Student: The target is shikimate kinase from Coxiella burnetii: MKKNLTNIYLIGPMGAGKTSVGSQLAKLTKRILYDSDKEIEKRTGADIAWIFEMEGEAGFRRREREMIEALCKLDNIILATGGGVVLDEKNRQQISETGVVIYLTASIDTQLKRIGQKGEMRRPLFIKNNSKEKLQQLNEIRKPLYQAMADLVYPTDDLNPRQLATQILVDIKQTYSDL

The starting minibinder is: DDDDDEDSEEAKFDLYEQLEFFREFYFIYRTAFKRNGHGDDDDDDDDDEENAEELKEIMKELKEIMRELRRELLHDN

A model of the two together, with the target as the first chain:
């Protein structure tokens, strides 16, 4: 049985709106928003691309696990997690034990639109390769993990972040009421 | 009523989400590059060389994109 803890965790694929919804949640609750990738860069003093180049994916995931462990010890935070945080069983356990898990979903087309329409998807990487298929495969691997962790689930394809954050807080009170 | 604050938050959202997106694709392509034997393997090579050059260019492009995004995040600070 999950403890009645006050952290709010946002999980879901990249491009699902985790940071935008998290920012609105932080404003509405006056809590601090943490972003796991940003905190890794702050702690290491290095950008994530450099970490990957020097230590590979395994090194990044190890640093990510250490960051999640530290953040889960805090109280009353909003945490926007990287999409791959759920791959590590320890991350899943610590998040589930210390707060409410909000799963934000988005269709593949919405993910690509949010990430690519701001100019970056015009590069040859996404024109001549099968990046949509790779994203689909990535999402299929991760989807069962998101679903198993989720306390509440919200599609974000028609996202209004302020309105959704308000609805999330209403739903949290109804589900985990301190009546 | 301050639209400037909301526009700035949407820009930061886009930048963080884009950074995560290209990071995850960098993982995918780096894994593919290593599997083609461009780690320390003795693999044989003509088709592998052409495929490896394409993967190398994709990874270079991803690193450049991530550096640009990071610069924008720091400037917006």
């Amino acid at each position: 049985m999950k403890k009645n803890l006050t952290n709010i965790y946002l999980i879901g694929p990249m491009g699902a709106g985790k940071t935008s919804v998290g920012s609105q949640l932080a404003k509405l609750t006056k809590r601090i928003l943490y972003d796991s990738d940003k905190e890794i860069e702050k702690r290491t003093g290095a950008d994530i691309a450099w970490i990957f180049e020097m230590e590979g994916e395994a090194g990044f995931r190890r640093r990510e696990r250490e960051m999640i462990e530290a953040l889960c010890k805090l109280d009353n935070i909003i945490l926007a997690t990287g999409g791959g945080v759920v791959l590590d069983e320890k991350n899943r356990q610590q998040i589930s034990e210390t707060g409410v898990v909000i799963y934000l979903t988005a269709s593949i087309d919405t993910q690509l639109k949010r990430i690519g329409q701001k100019g970056e998807m015009r590069r040859p990487l996404f024109i001549k390769n099968n990046s949509k298929e790779k994203l689909q495969q990535l999402n299929e691997i991760r989807k069962p993990l998101y679903q198993a962790m989720a306390d509440l689930v919200y599609p974000t394809d028609d996202l209004n972040p302020r309105q959704l954050a308000t609805q999330i807080l209403v739903d949290i009170k109804q589900t985990y009421s301190d009546l | 009523d301050d639209d400037d604050d909301e526009d700035s938050e949407e820009a930061k959202f886009d930048l963080y989400e884009q950074l995560e997106f290209f990071r995850e694709f960098y993982f995918i392509y780096r894994t593919a590059f290593k599997r083609n034997g461009h780690g320390d393997d003795d693999d044989d090579d003509d088709d592998d060389e052409e495929n490896a050059e394409e993967l190398k260019e994709i990874m270079k492009e991803l690193k450049e994109i991530m550096r640009e995004l990071r610069r924008e995040l720091l400037h917006d600070n």

Tutor: All structures and outcomes here are computed, not measured by experiment.

Student: The first round is E17D/F27I. Binder E17 grazes the target's M14–T19 stretch and I115, while binder F27 touches target F52, E57 and F60. Should we expect an improvement?

Tutor: No, expect no meaningful change, so the starting design remains the running best. D17 hydrogen-bonds to target T19, but I27 keeps only F52. A gain and a loss may cancel.

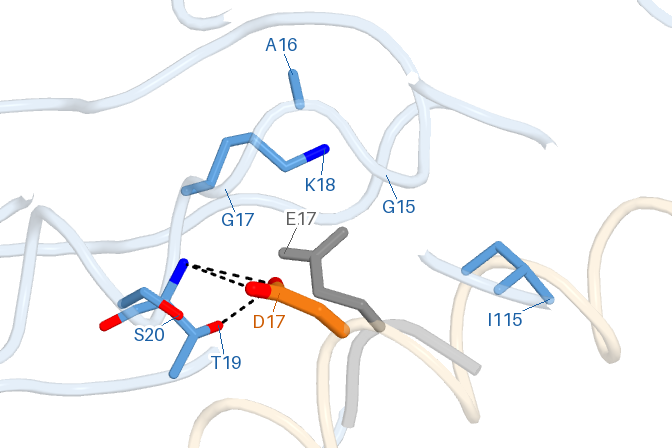
Binder edit E17D near target G17, T19 and S20, with the old side chain gray, the new one orange and target residues blue. Only one of the repeated predictions is pictured each time, with dashes for its possible hydrogen bonds; the text goes by what most predictions agree on, which may be fewer bonds.

Student: Binder F25 meets target S131, K134 and L135, Y26 meets F52, and R30 just brushes F52. Does F25W/Y26F/R30W do anything to binding?

Tutor: Yes, it is predicted to strengthen it, and becomes the running best. W25 now reaches target M14 and F126, F26 adds A49 and E53, and W30 rests against F52. Greater nonpolar coverage probably helps, though no single edit can be credited.

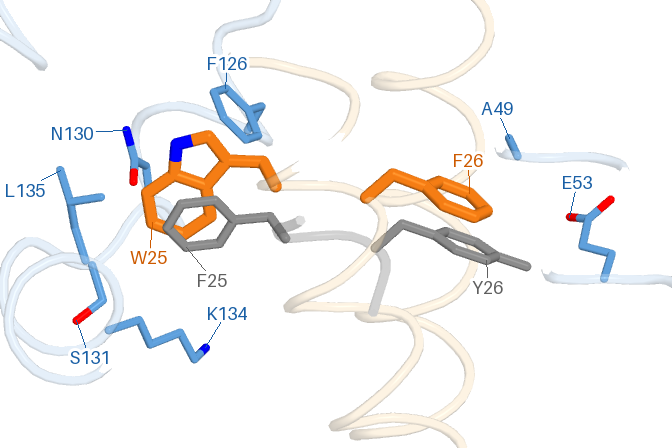
F25W and Y26F near target A49, E53, F126 and L135.

Student: Binder E24 touches target M14, hydrogen-bonds to the G83 backbone and forms a salt bridge with R142. Is complex formation favoured or disfavoured by E24T?

Tutor: Disfavoured, in the prediction, and no reliable binding arrangement emerges. Threonine is shorter and uncharged, so it presumably cannot replace those polar links.

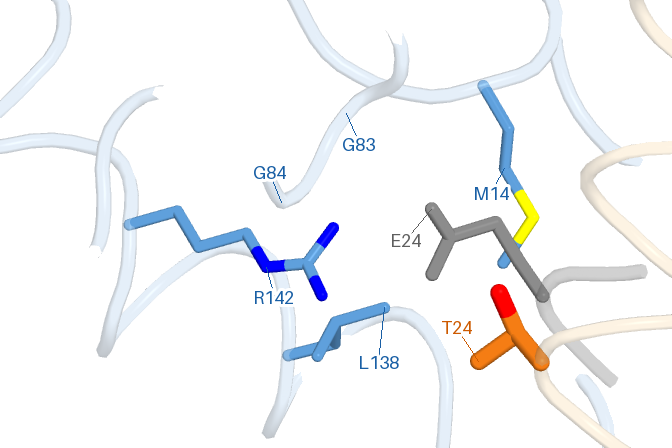
E24T near target M14, G83 and R142.

Student: With that same glutamate linking to target G83 and R142, is E24A an upgrade or a downgrade?

Tutor: A large predicted downgrade, again without a dependable pose. Alanine has no polar side chain at all, which supports the idea that the carboxylate anchors the binder.

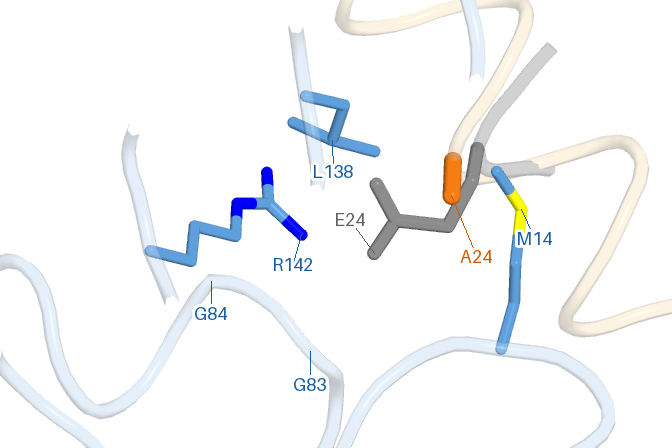
E24A near target M14, G83 and R142.

Student: Binder E17 now lies against target G17 and T19. If the binder carried E17D alone, would binding get stronger?

Tutor: Yes, it is expected to, and this becomes the running best. D17 hydrogen-bonds to both the side chains and backbones of target T19 and S20. The shorter acid seems to fit where backbone NH groups at a helix's start can welcome a negative charge.

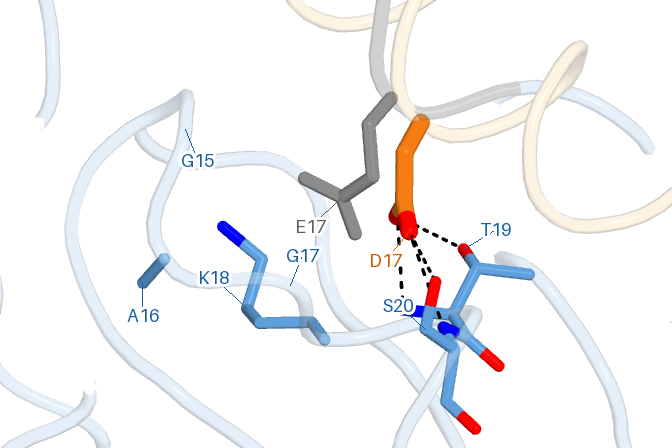
E17D near target G17, T19 and S20.

Student: Binder D14 skims target S20, and D17 holds T19 and S20. Is D14G/D17V likely to make the binder stickier?

Tutor: No, likely far less sticky, with no trustworthy placement predicted. Valine cannot make aspartate's side-chain hydrogen bonds, and glycine may loosen the helix. Either could contribute.

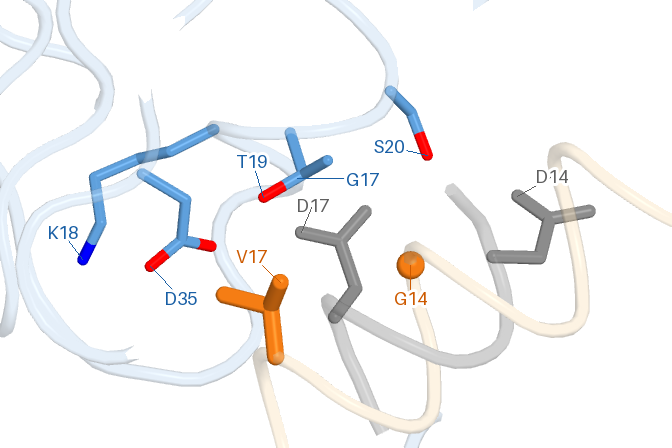
D17V and D14G, laid onto the earlier pose, near target T19 and S20.

Student: If we introduced only D17L, replacing the aspartate bonded to target T19 and S20, should we expect an improvement?

Tutor: No, expect a steep decline, with the pose left uncertain. This isolates position 17 and suggests that a greasy side chain cannot satisfy these polar groups.

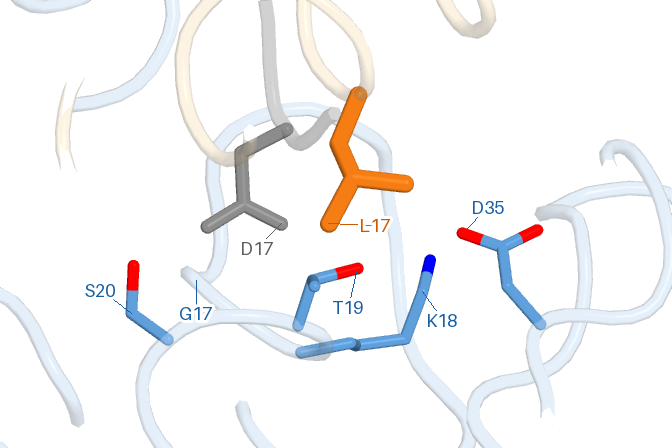
D17L, laid onto the earlier pose, near target G17, T19 and S20.

Student: Binder E72 forms a salt bridge with target R122. Does E72W do anything to binding?

Tutor: Not really, it is predicted to be neutral, and we keep E72. The tryptophan finds no lasting partner, so that bridge appears dispensable.

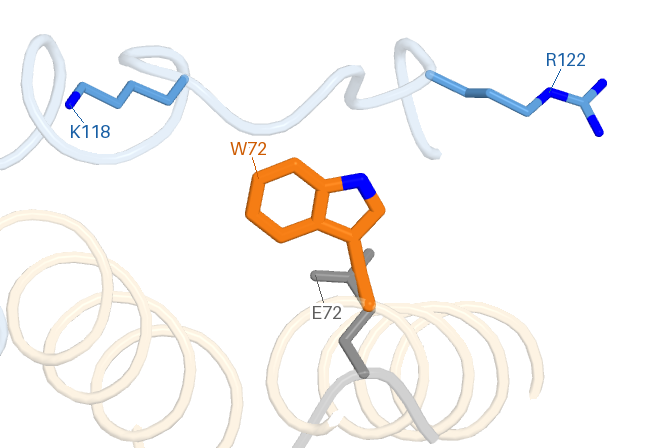
E72W near target K118 and R122.

Student: Binder F27 touches target F52 and E57, and binder L62 touches target F126. Is complex formation favoured or disfavoured by F27H/L62Y?

Tutor: Strongly disfavoured in the prediction, which settles on no convincing complex. Both edits put polar groups against aromatic target residues, and tyrosine adds bulk, but their effects can't be separated.

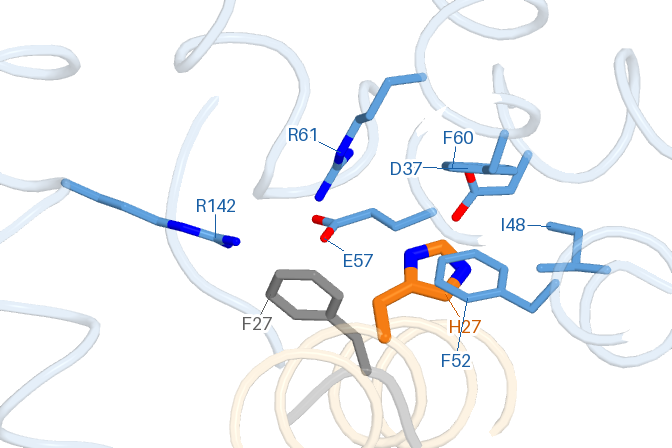
F27H near target F52, E57 and R61.

Student: Binder F13 contacts target T19, S23 and L33, while E24 still links to G83 and R142. Is F13W/E24N an upgrade or a downgrade?

Tutor: A large predicted downgrade, without a credible pose. Losing the charge at 24 could be enough, given the earlier edits there, though the bigger ring at 13 may also hurt.

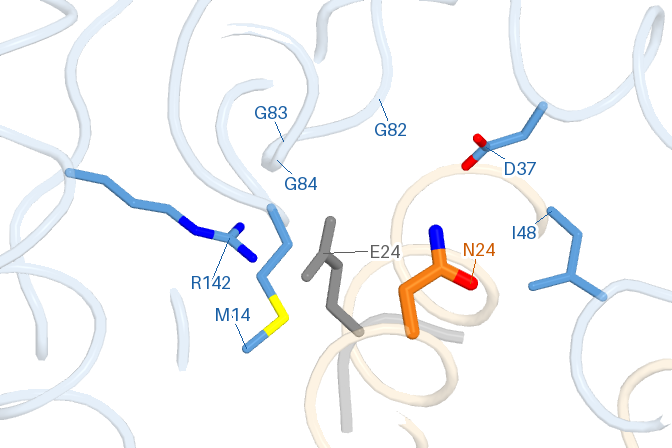
E24N, laid onto the earlier pose, near target M14, G83 and R142.

Student: Binder D4 has no stable contact, and F21 touches target M14, Q111 and I115. With D4Q/F21I, would binding get stronger?

Tutor: Yes, the prediction is stronger binding, and both edits join the running best. I21 keeps target M14 and I115 and adds G15 and R114, while binder F13 shifts toward G17 and R114. Q4 makes no steady contact, so a better fit at 21 is the plausible cause, though it isn't isolated.

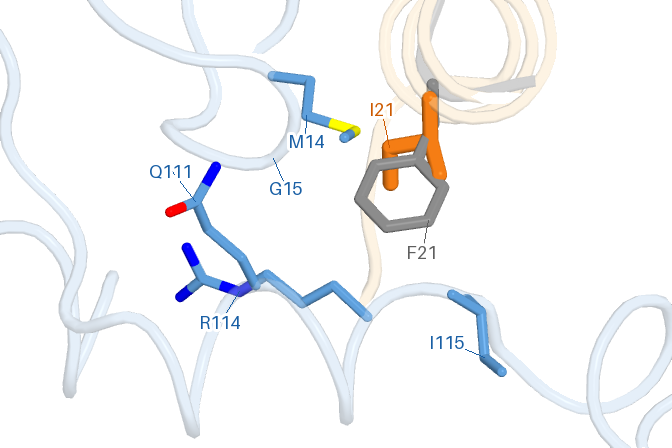
F21I near target M14, G15, R114 and I115.

Student: Binder F13 now touches target G15, G17, R114 and L159, and H38 has no regular partner. Is F13A/H38A likely to make the binder stickier?

Tutor: Yes, likely stickier by the prediction, so this is now the running best. A13 touches only target T19, A38 stays clear, and binder D14 loses its contacts with T19 and S20. The contacts don't explain the gain; less crowding or alanine's preference for helices might.

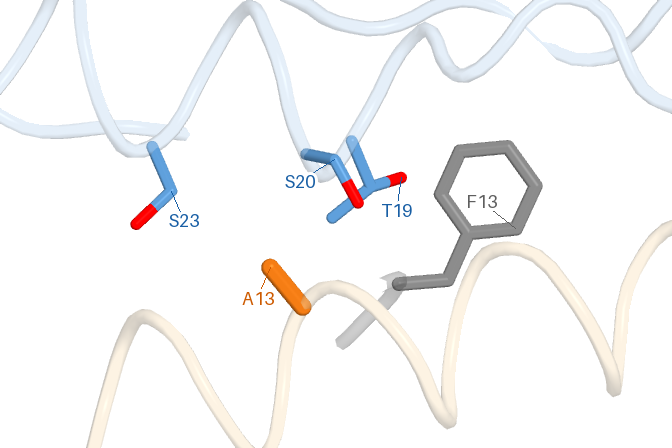
F13A, with the old binder laid onto the new pose, near target T19, S20 and S23.

Student: Binder I58 sits against target L125 and F126. If we introduced I58Y, should we expect an improvement?

Tutor: No, expect no meaningful change, and I58 stays. Tyrosine keeps both contacts and hydrogen-bonds to target K128, but losses elsewhere, including binder Y29's bond to target S131, may offset that.

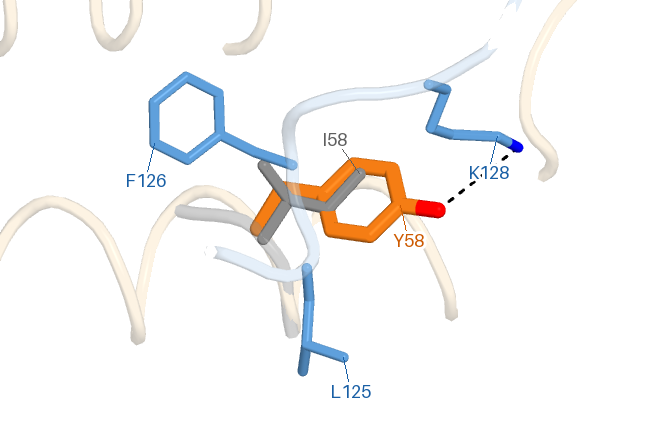
I58Y near target L125, F126 and K128.

Student: Binder F27 currently touches target F52, E57 and L138. Does F27I alone do anything to binding?

Tutor: Not really, it comes out neutral in the prediction, so F27 stays. Isoleucine retains only F52, suggesting that a nonpolar contact there suffices.

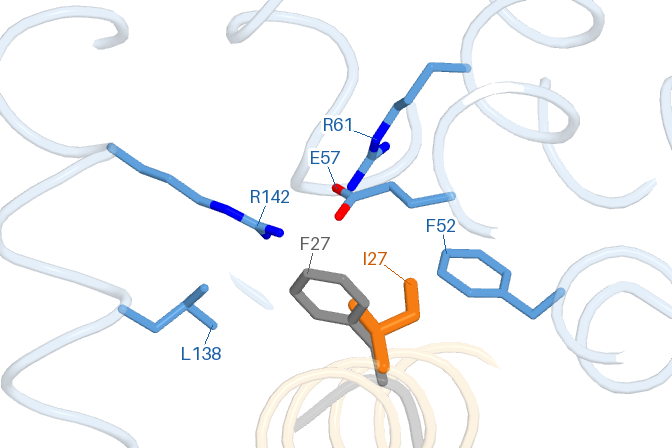
F27I near target F52, E57 and L138.

Student: Binder E20 pairs with target K18 and hydrogen-bonds to the G83 backbone, while I58 touches L125 and F126. Is complex formation favoured or disfavoured by E20R/I58P?

Tutor: It is predicted to be disfavoured. R20 forms salt bridges with target D35 and D37, but gives up G83 and puts positive charge beside K18. P58 trades L125 for K128 and may distort its helix. Either edit could outweigh the new bridges.

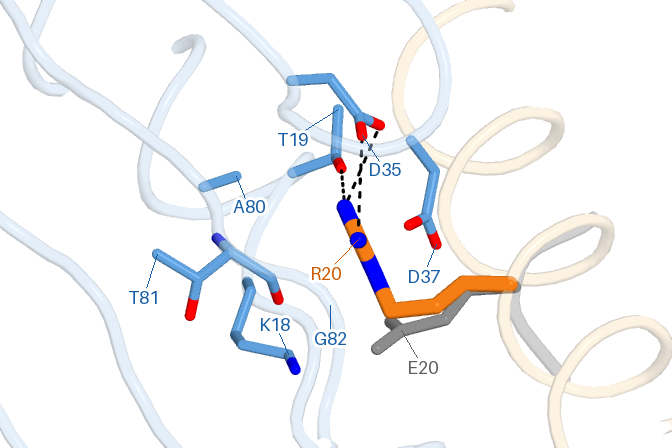
E20R near target K18, D35 and D37.

Student: Binder E68 forms a salt bridge with target R122. Is E68L an upgrade or a downgrade?

Tutor: A large predicted downgrade. Leucine finds no steady contact, the pose shifts, and binder F22 loses target G119 and F126. Unlike the bridge from E72, this one may hold the binder in place.

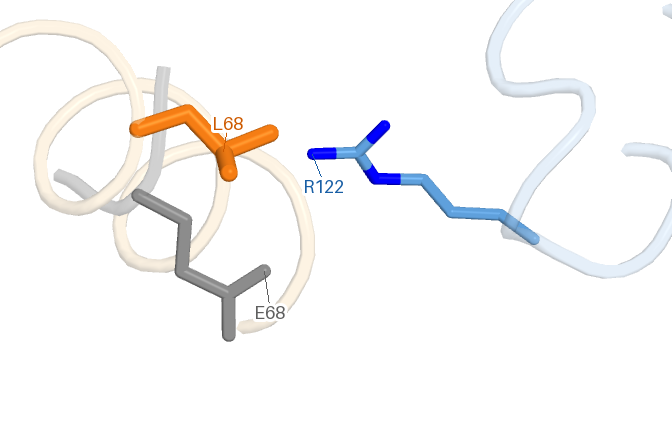
E68L, with the old binder laid onto the new pose, near target R122.

Student: Which design is best overall?

Tutor: The one carrying D4Q/F13A/E17D/F21I/F25W/Y26F/R30W/H38A, predicted to be far better than the start and to have a confident interface: DDDQDEDSEEAKADLYDQLEIFREWFFIYWTAFKRNGAGDDDDDDDDDEENAEELKEIMKELKEIMRELRRELLHDN

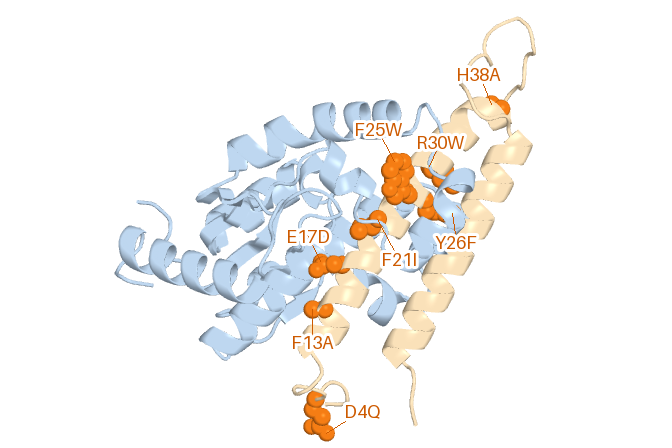
The final complex, with the target pale blue, the binder pale orange and side chains that differ from the start as orange spheres.

Student: So what does this target want from a binder?

Tutor: The predictions favour well-placed acids: a short aspartate at binder position 17 for target T19 and S20, glutamate at 24 for G83 and R142, and glutamate at 68 for R122. Glutamate at 20, facing K18, is probably worth keeping too.

Around these, they favour nonpolar side chains: I21 and W25 against target M14, and F26, F27 and W30 along the A49–E57 stretch. Alanine at 13 also does well, though all of these except F27 arrived in combined edits. Positions 27, 58 and 72 tolerate some change.

Avoid uncharged replacements at 17, 24 and 68, and be wary of the pairs F27H/L62Y and E20R/I58P. Extra contacts alone don't guarantee better predicted binding.